# Fitting a nanobody to the helix and strand surface of a YCII-related protein

This site posed a mixed chemical problem. A helix bearing acidic side chains lay beside glycine-rich strands and a group of hydrophobic residues, so a binder had to accommodate charge, backbone and nonpolar surface within one footprint. The target was a YCII-related domain-containing protein from Actinomycetes.

Target sequence: MKYVLLFVDTEQFAADLEAMSPADRDRAFERVDAWMAEHAGVIRGGSKLQGPHTATTVRLDAPEPIVTDGPFVEGKEVVSGYLEVDVADLDEALRMVRGWPGCPVVEIRPLES

Starting nanobody: QVQLVESGGGLVQAGGSLRLSCAASGFLGGMKAMAWYRQAPGKQRELVAAITSSGRTAYADFVKGRFTISRGNAKNTVYLQMNSLSVEDTAVYYCATAYNLQWIYNPPYWGQGTQVTVSS

Folding the sequences together gives this model.
């Protein structure tokens, strides 16, 4: 079964990461790389996203399109990346995510098939 | 500004072996991961293996121990030793580079590819 993992940054997590020394930041990123390598067999794709200030939102539910700078929801929790994974079931996805050493929130969403 | 040059592709019998090489040149800008991808006709490009500058490796599930990614003594060179090849391994193999494994699934730089053909 295929799922998308949506990685969600909080304001506190972003602030903590920015406040880290270069050495502590390198160690944090190495733990994420270790997790990526451990699960490489089931990962099918993904990417990191730039910050929400780089987003452009287009609303198409009016007679003329409305284009605004910024994300579609201005909130304190921000999607910062995603992975597509192919695992047996949700229980396997949950076990995989429990080991995630990065941001504090991960949404697991099954793909339409 | 980054150039990746693959070599070592060719025709091989099923059960055989090939060793692919990739040399990266140009301004690498802190790129710490290199990878092999492949694309079979009519299929999407898929990760085969990746390696970081610290020596951490990652493999796609279909590799099942048959392939080994390694770094050369020369900086910015990566190899893929492919053993026990089957017809399903026939593809164009691409080298790619990224800042780390977090970016390896959307790498900014790719090579031109080298053809691997496995005959039955």
């Amino acid at each position: 079964m295929k799922y998308v993992l949506l990685f969600v940054d909080t304001e506190q997590f972003a602030a903590d990461l920015e406040a880290m020394s270069p050495a502590d930041r390198d160690r944090a990123f190495e733990r994420v790389d270790a997790w990526m390598a451990e699960h490489a067999g089931v990962i099918r794709g993904g990417s990191k996203l730039q910050g929400p200030h780089t987003a452009t939102t287009v609303r198409l539910d009016a007679p003329e399109p409305i284009v605004t700078d910024g994300p579609f929801v201005e909130g304190k929790e921000v999607v910062s990346g995603y992975l597509e994974v192919d695992v047996a079931d949700l229980d396997e996805a949950l076990r995989m995510v429990r080991g995630w050493p990065g941001c504090p929130v991960v949404e697991i969403r099954p793909l339409e098939s | 500004q980054v150039q990746l040059v693959e070599s070592g592709g060719g025709l091989v019998q099923a059960g055989g072996s090939l060793r692919l090489s990739c040399a990266a040149s140009g301004f690498l800008g802190g790129m710490k991961a290199m990878a092999w991808y492949r694309q079979a006709p009519g299929k999407q490009r898929e990760l085969v293996a990746a390696i970081t500058s610290s020596g951490r490796t990652a493999y796609a599930d279909f590799v099942k121990g048959r392939f080994t990614i390694s770094r050369g003594n020369a900086k910015n060179t990566v190899y893929l030793q492919m053993n026990s090849l089957s017809v399903e391994d026939t593809a164009v193999y691409y080298c790619a580079t990224a800042y780390n494994l977090q970016w390896i699934y959307n790498p900014p730089y790719w090579g031109q590819g080298t053809q691997v053909t496995v005959s039955s």

All structures and outcomes here were computed, and none was measured experimentally.

At the start, the binder's CDR2 lay against the helix, while CDR3 reached from the helix to the strands. Every replacement below was made in the binder, and each variant was compared with the parent sequence, meaning the best design up to that point.

## 1. R56A and Y105G

With R56A in CDR2 and Y105G in CDR3, predicted affinity was far lower. R56 had formed a salt bridge with target E30, and Y105 had covered target M36, I43, G45 and G46. The variant could not be placed reliably. Removing both large side chains probably cost too much contact surface, though their shares could not be separated.

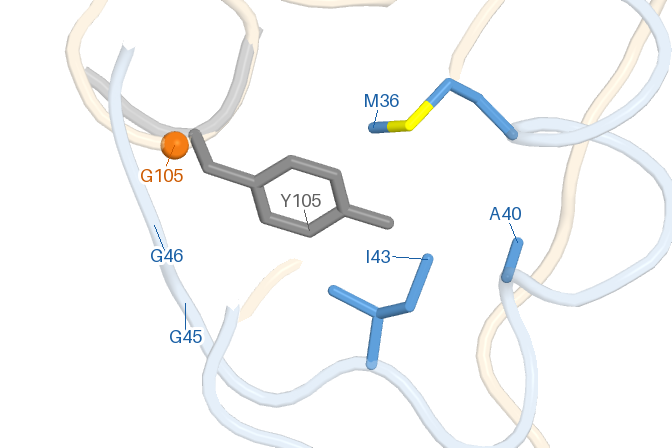
Y105G laid onto the earlier design's pose near target M36, A40, I43, G45 and G46, with the old side chain gray, the new one orange and target residues blue. Dashes in these pictures mark polar contacts in a single prediction; the text goes by what most predictions agree on, which may be fewer bonds.

## 2. R56I and Y99R

Pairing R56I with Y99R in CDR3 improved the modelled interface greatly. I56 gave up the salt bridge but still lay against target D33 and A34. Binder K32 gained a salt bridge to target D26, and binder S54 a hydrogen bond to target E30, while binder Q102 and N106 lost hydrogen bonds.

A compact hydrophobic side chain may have seated CDR2 better on the helix. Position 99 made no stable contact, but an indirect effect remained possible. Both replacements entered the parent sequence.

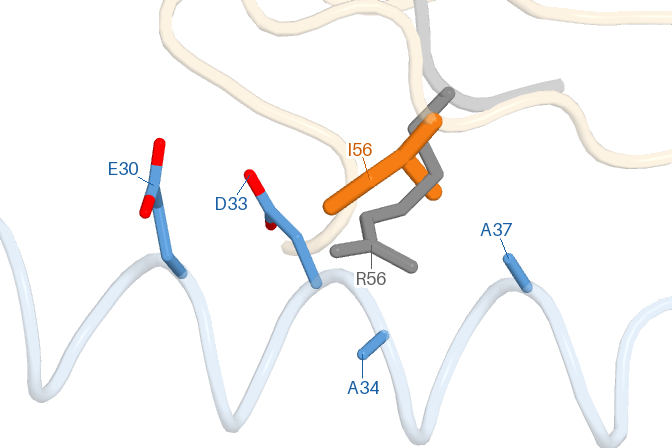
R56I beside target E30, D33, A34 and A37.

## 3. T57A

The CDR2 replacement T57A left predicted affinity essentially unchanged. Threonine and alanine both merely grazed target A37, suggesting that the hydroxyl and branching contributed little. The parent sequence kept T57.

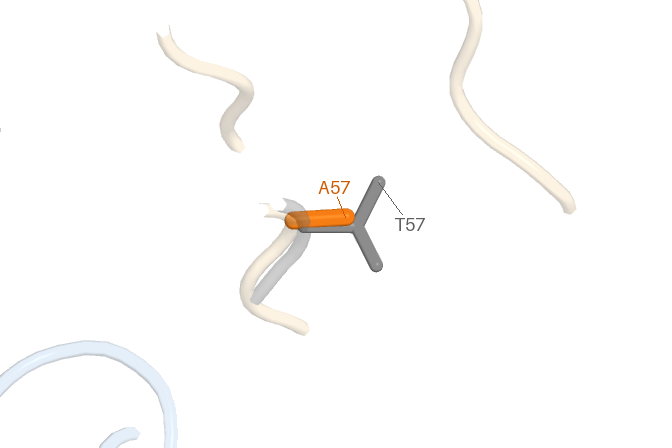
T57A, with no target residue close enough to draw.

## 4. Y105H

When Y105H was tried alone, the modelled interface deteriorated. Histidine still reached target I43 and G45 but lost M36 and G46. Glycines leave the backbone accessible to a flat ring, and the larger, less polar tyrosine ring probably spanned this patch better. Y105 stayed.

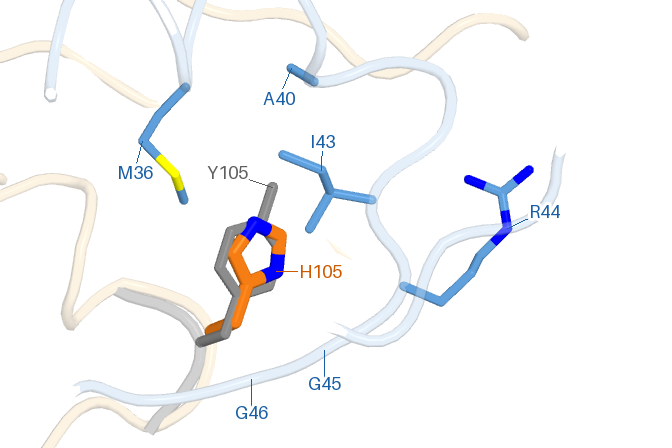
Y105H near target M36, I43, G45 and G46.

## 5. G30R and Q102W

G30R in CDR1 and Q102W in CDR3 together gave higher predicted affinity. Q102 had rested only against target V32. Tryptophan reached target F7, M36, S47, K48, G81, L83 and W100, and hydrogen bonded to the backbone of target S47 and Y82. Binder N100 gained a hydrogen bond to target D33 and binder W103 met target F29, while the S54 hydrogen bond and Y105's contact with target G46 disappeared.

Filling a largely hydrophobic pocket was the likelier explanation, since R30 had no stable partner in this model, but neither replacement was tested alone. Both were carried forward.

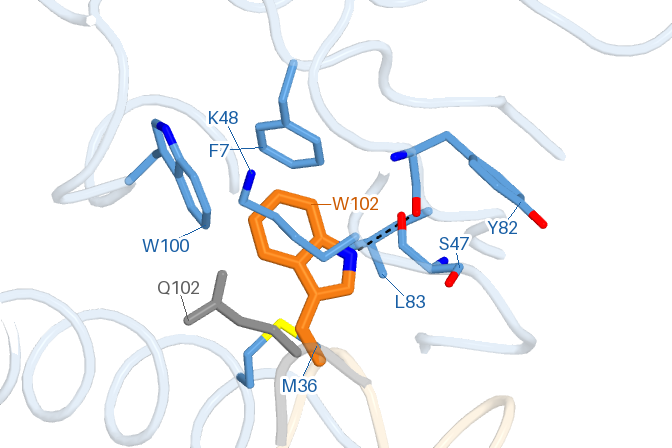
Q102W among target F7, M36, S47, K48, Y82, L83 and W100.

## 6. W102Y

After W102Y, predicted affinity was about the same. Tyrosine contacted target V32, S47, K48 and W100 without tryptophan's backbone hydrogen bonds. This suggested that aromatic bulk mattered more than those particular bonds. The parent sequence retained W102.

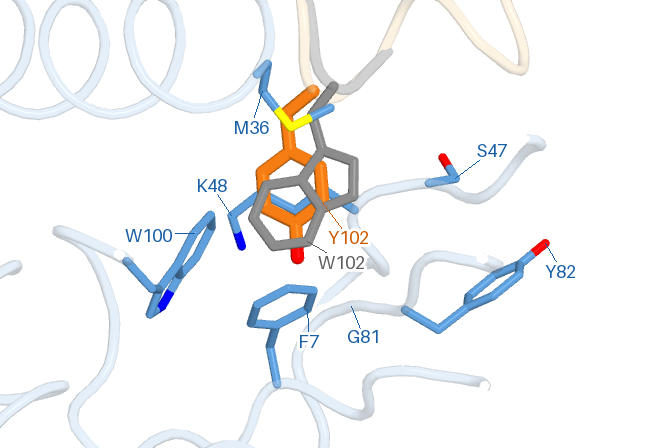
W102Y among target F7, M36, S47, K48, G81, Y82 and W100.

## 7. S54T and L101I

Combining S54T in CDR2 with L101I in CDR3 made the modelled interface deteriorate sharply. Position 54 still only brushed target E30. I101 kept its backbone hydrogen bond to target D33 but lost target A37. The binder also lost the K32 salt bridge, the N100 hydrogen bond and W102's bond to target Y82. Both new side chains branch next to the backbone, which may have shifted the loops. Neither was kept.

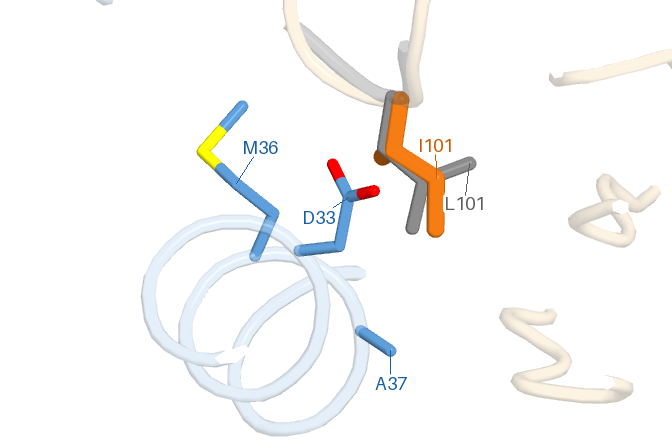
L101I against target D33, M36 and A37.

## 8. L28I and P108G

For L28I in CDR1 with P108G in CDR3, predicted affinity was lower, and the pair was dropped. Neither position touched the target consistently before or after, so the contacts did not explain the result. Exchanging rigid proline for glycine might have loosened CDR3.

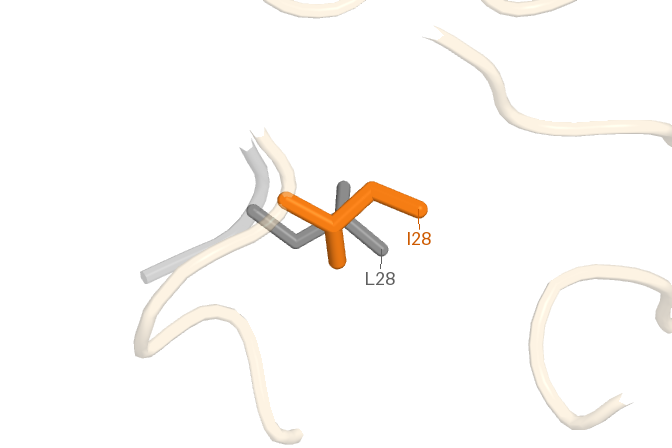
L28I, with no target residue near enough to show.

## 9. T52S

T52S, in CDR2, gave much lower predicted affinity. Serine still touched target D33, but binder N100 lost its hold on that residue, and binder K32 lost its salt bridge to target D26. Threonine's methyl group may therefore have helped organize the neighboring loops. T52 was retained.

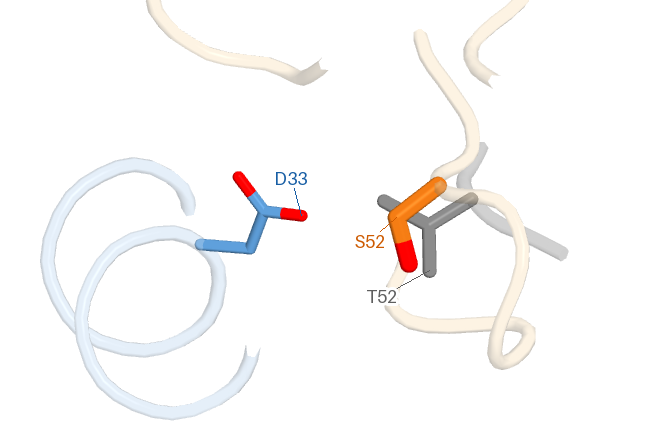
T52S next to target D33.

## 10. T57S and N100S

With T57S and the CDR3 replacement N100S, the modelled interface deteriorated. Position 57 remained at the fringe of target A37, whereas S100 lost asparagine's hydrogen bond to target D33 and scarcely reached it. Since alanine had been tolerated at 57, shortening residue 100 seemed the likelier cause. The parent sequence stood.

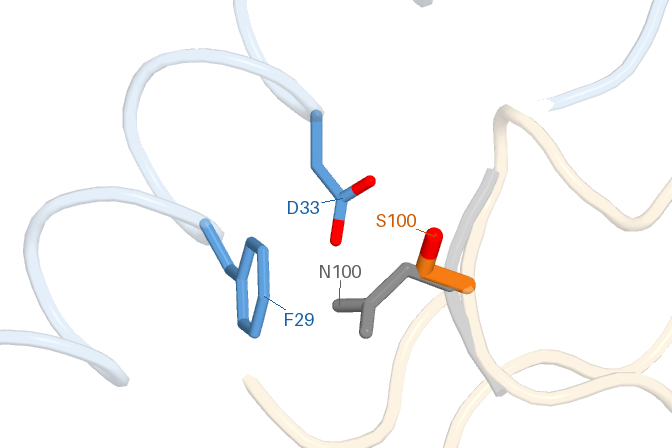
N100S near target F29 and D33.

## 11. L101F and W103S

The CDR3 pair L101F and W103S lowered predicted affinity. Phenylalanine preserved leucine's contacts with target D33, M36 and A37, while serine lost target F29 and only skimmed K48. Binder W102 gained contact with target Y82, but binder N100 left target D33. Either extra bulk at 101 or a small polar residue at 103 could have been responsible, and neither was adopted.

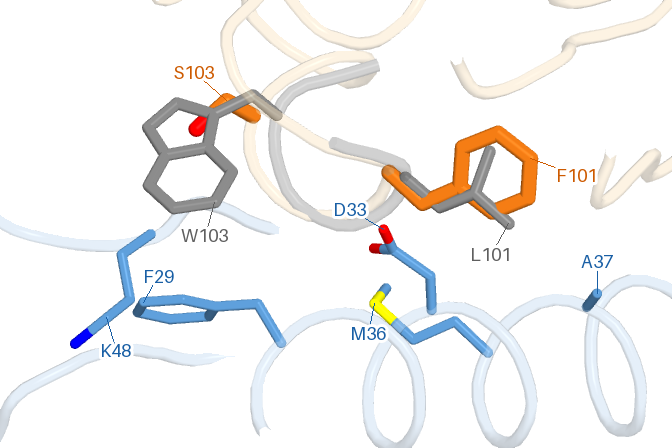
L101F and W103S with target F29, D33, M36, A37 and K48.

## 12. W102D and Y105Q

Introducing W102D and Y105Q caused the modelled interface to deteriorate severely. W102 had filled the pocket and Y105 had covered target M36, I43 and G45, but without them no dependable binding arrangement emerged. Polar side chains, particularly charged aspartate, are costly to strip of water and probably suited these surfaces poorly. Both aromatics stayed.

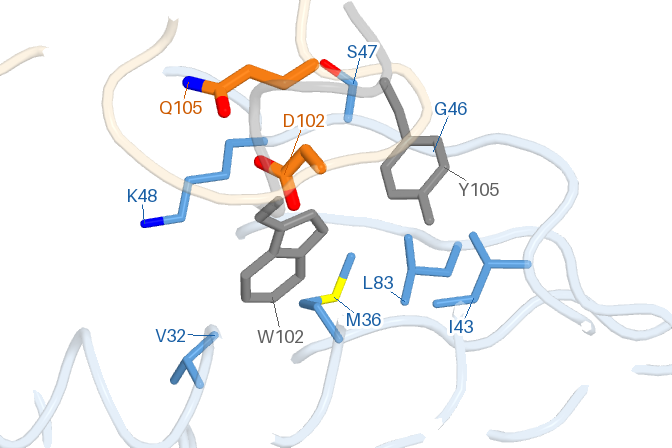
W102D and Y105Q with target V32, M36, I43, G46, S47, K48 and L83.

## 13. K32S and Y105R

The variant carrying K32S in CDR1 and Y105R had far lower predicted affinity and was discarded. Its position on the target was too uncertain to assign contacts. Serine removed the charge that had paired with target D26, and arginine put a charge where a ring had covered nonpolar surface. Either could have contributed.

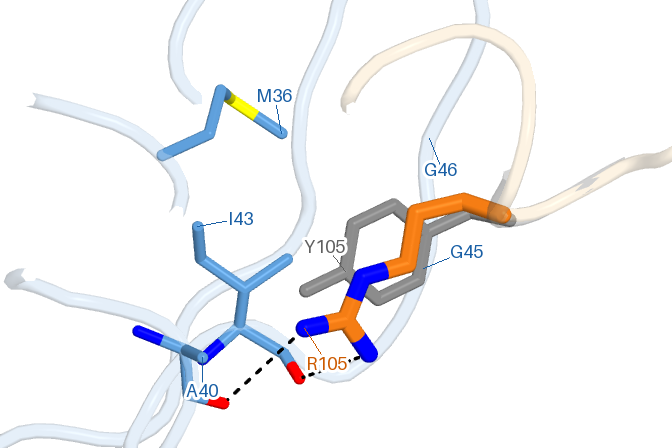
Y105R near target M36, A40, I43, G45 and G46.

## 14. L101I and W102R

L101I together with W102R left predicted affinity much lower. The old residues had gripped the helix and the pocket, whereas the variant had no trustworthy docking geometry. Arginine was plausibly a poor match for target F7, M36 and L83, although L101I had also appeared in unfavorable variant 7. Neither went forward.

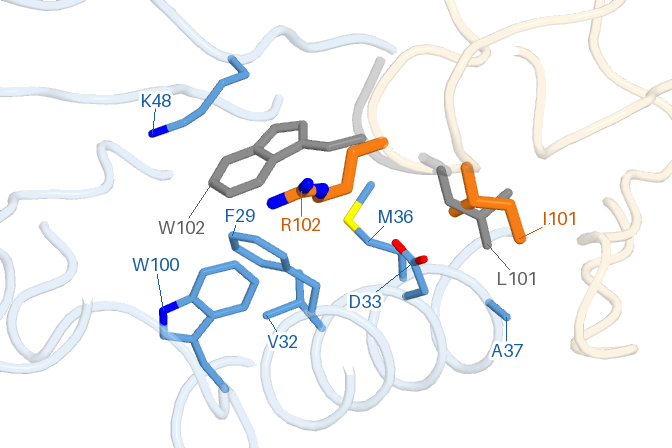
W102R and L101I with target F29, V32, D33, M36, A37, K48 and W100.

## 15. A58W and W102A

With A58W in CDR2 and W102A, the modelled interface deteriorated greatly. W58 kept target A37 and added A40, but A102 made only glancing contacts. Binder D61 also lost target G41, and binder L101 lost target A37. Added bulk at the edge apparently could not offset an emptied pocket, and may itself have disturbed the fit. The pair was set aside.

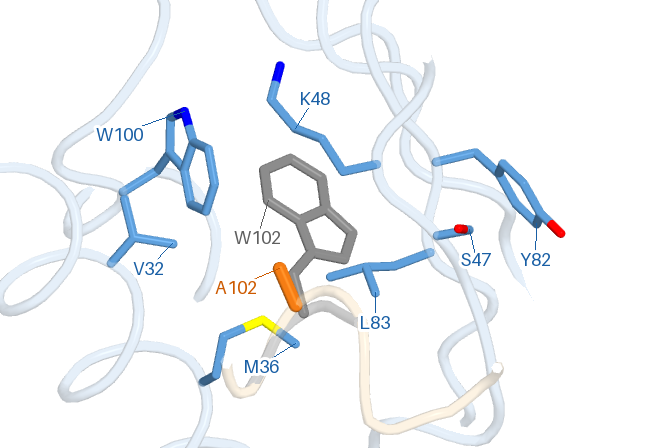
W102A among target V32, M36, S47, K48, Y82, L83 and W100.

## 16. L101Y and Y105G

After L101Y and Y105G, predicted affinity was far lower, and the parent sequence was unchanged. Both original residues had touched target M36, but the new complex was too uncertain to interpret. As in variant 1, glycine removed the ring over the strand, though a bulkier residue at 101 may have added to the loss.

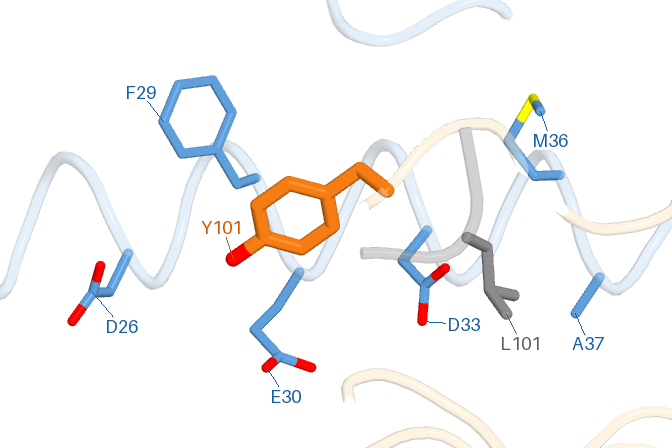
L101Y near target D26, F29, E30, D33, M36 and A37.

## 17. S54E and L101R

S54E combined with L101R made the modelled interface deteriorate steeply, and neither was retained. No reliable placement was found. Judging from the old contacts, glutamate could have repelled target E30, while arginine, despite the nearby acidic D33, may have fitted poorly against target M36 and A37.

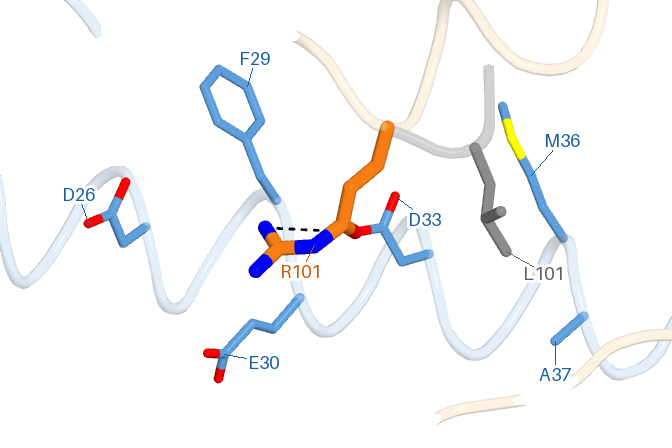
L101R near target D26, F29, E30, D33, M36 and A37.

## 18. W103V

W103V on its own gave higher predicted affinity. Valine lost target F29 and only brushed target S47 and K48. Binder Y105 regained target G46, while binder N100 lost its contact and hydrogen bond with target D33. The contacts alone did not explain the gain, but a smaller nonpolar residue may have let CDR3 settle against the strand. V103 was kept.

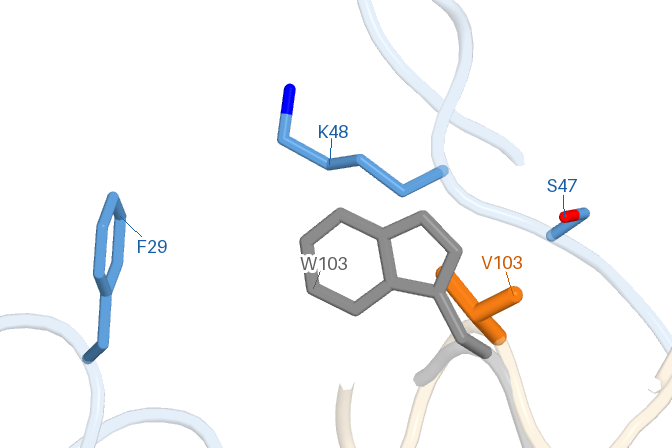
W103V beside target F29, S47 and K48.

## What this target wanted from a binder

Variant 18 was the best design overall, carrying G30R, R56I, Y99R, Q102W and W103V. Its predicted affinity was far higher than that of the starting nanobody, and its interface was modelled with confidence.

Final sequence: QVQLVESGGGLVQAGGSLRLSCAASGFLGRMKAMAWYRQAPGKQRELVAAITSSGITAYADFVKGRFTISRGNAKNTVYLQMNSLSVEDTAVYYCATARNLWVIYNPPYWGQGTQVTVSS

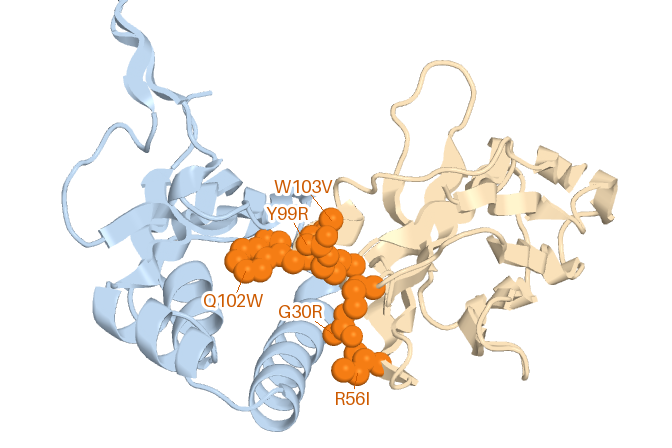
The final complex, with the target pale blue, the binder pale orange and side chains that differ from the start as orange spheres.

The predictions favored a hydrophobic CDR3 arranged around target M36. Binder L101 lay on the helix, a large aromatic at 102 (tryptophan, or about equally tyrosine) occupied the pocket by target W100, and Y105 covered target I43, G45 and G46. At binder position 103, valine was preferred to tryptophan despite touching less of the target.

Along the helix, the favored design placed T52 and I56 against target D33 and A58 against target A37, with framework D61 meeting target G41. A basic CDR1 residue paired with target D26, a role taken by K32 in earlier models and R30 in the final one.

The predictions argued against serine at 52 and histidine at 105. With less certainty, because the replacements came in pairs, they also discouraged tiny or charged residues at 102 and 105, and exchanging leucine at 101 for isoleucine, an aromatic or arginine.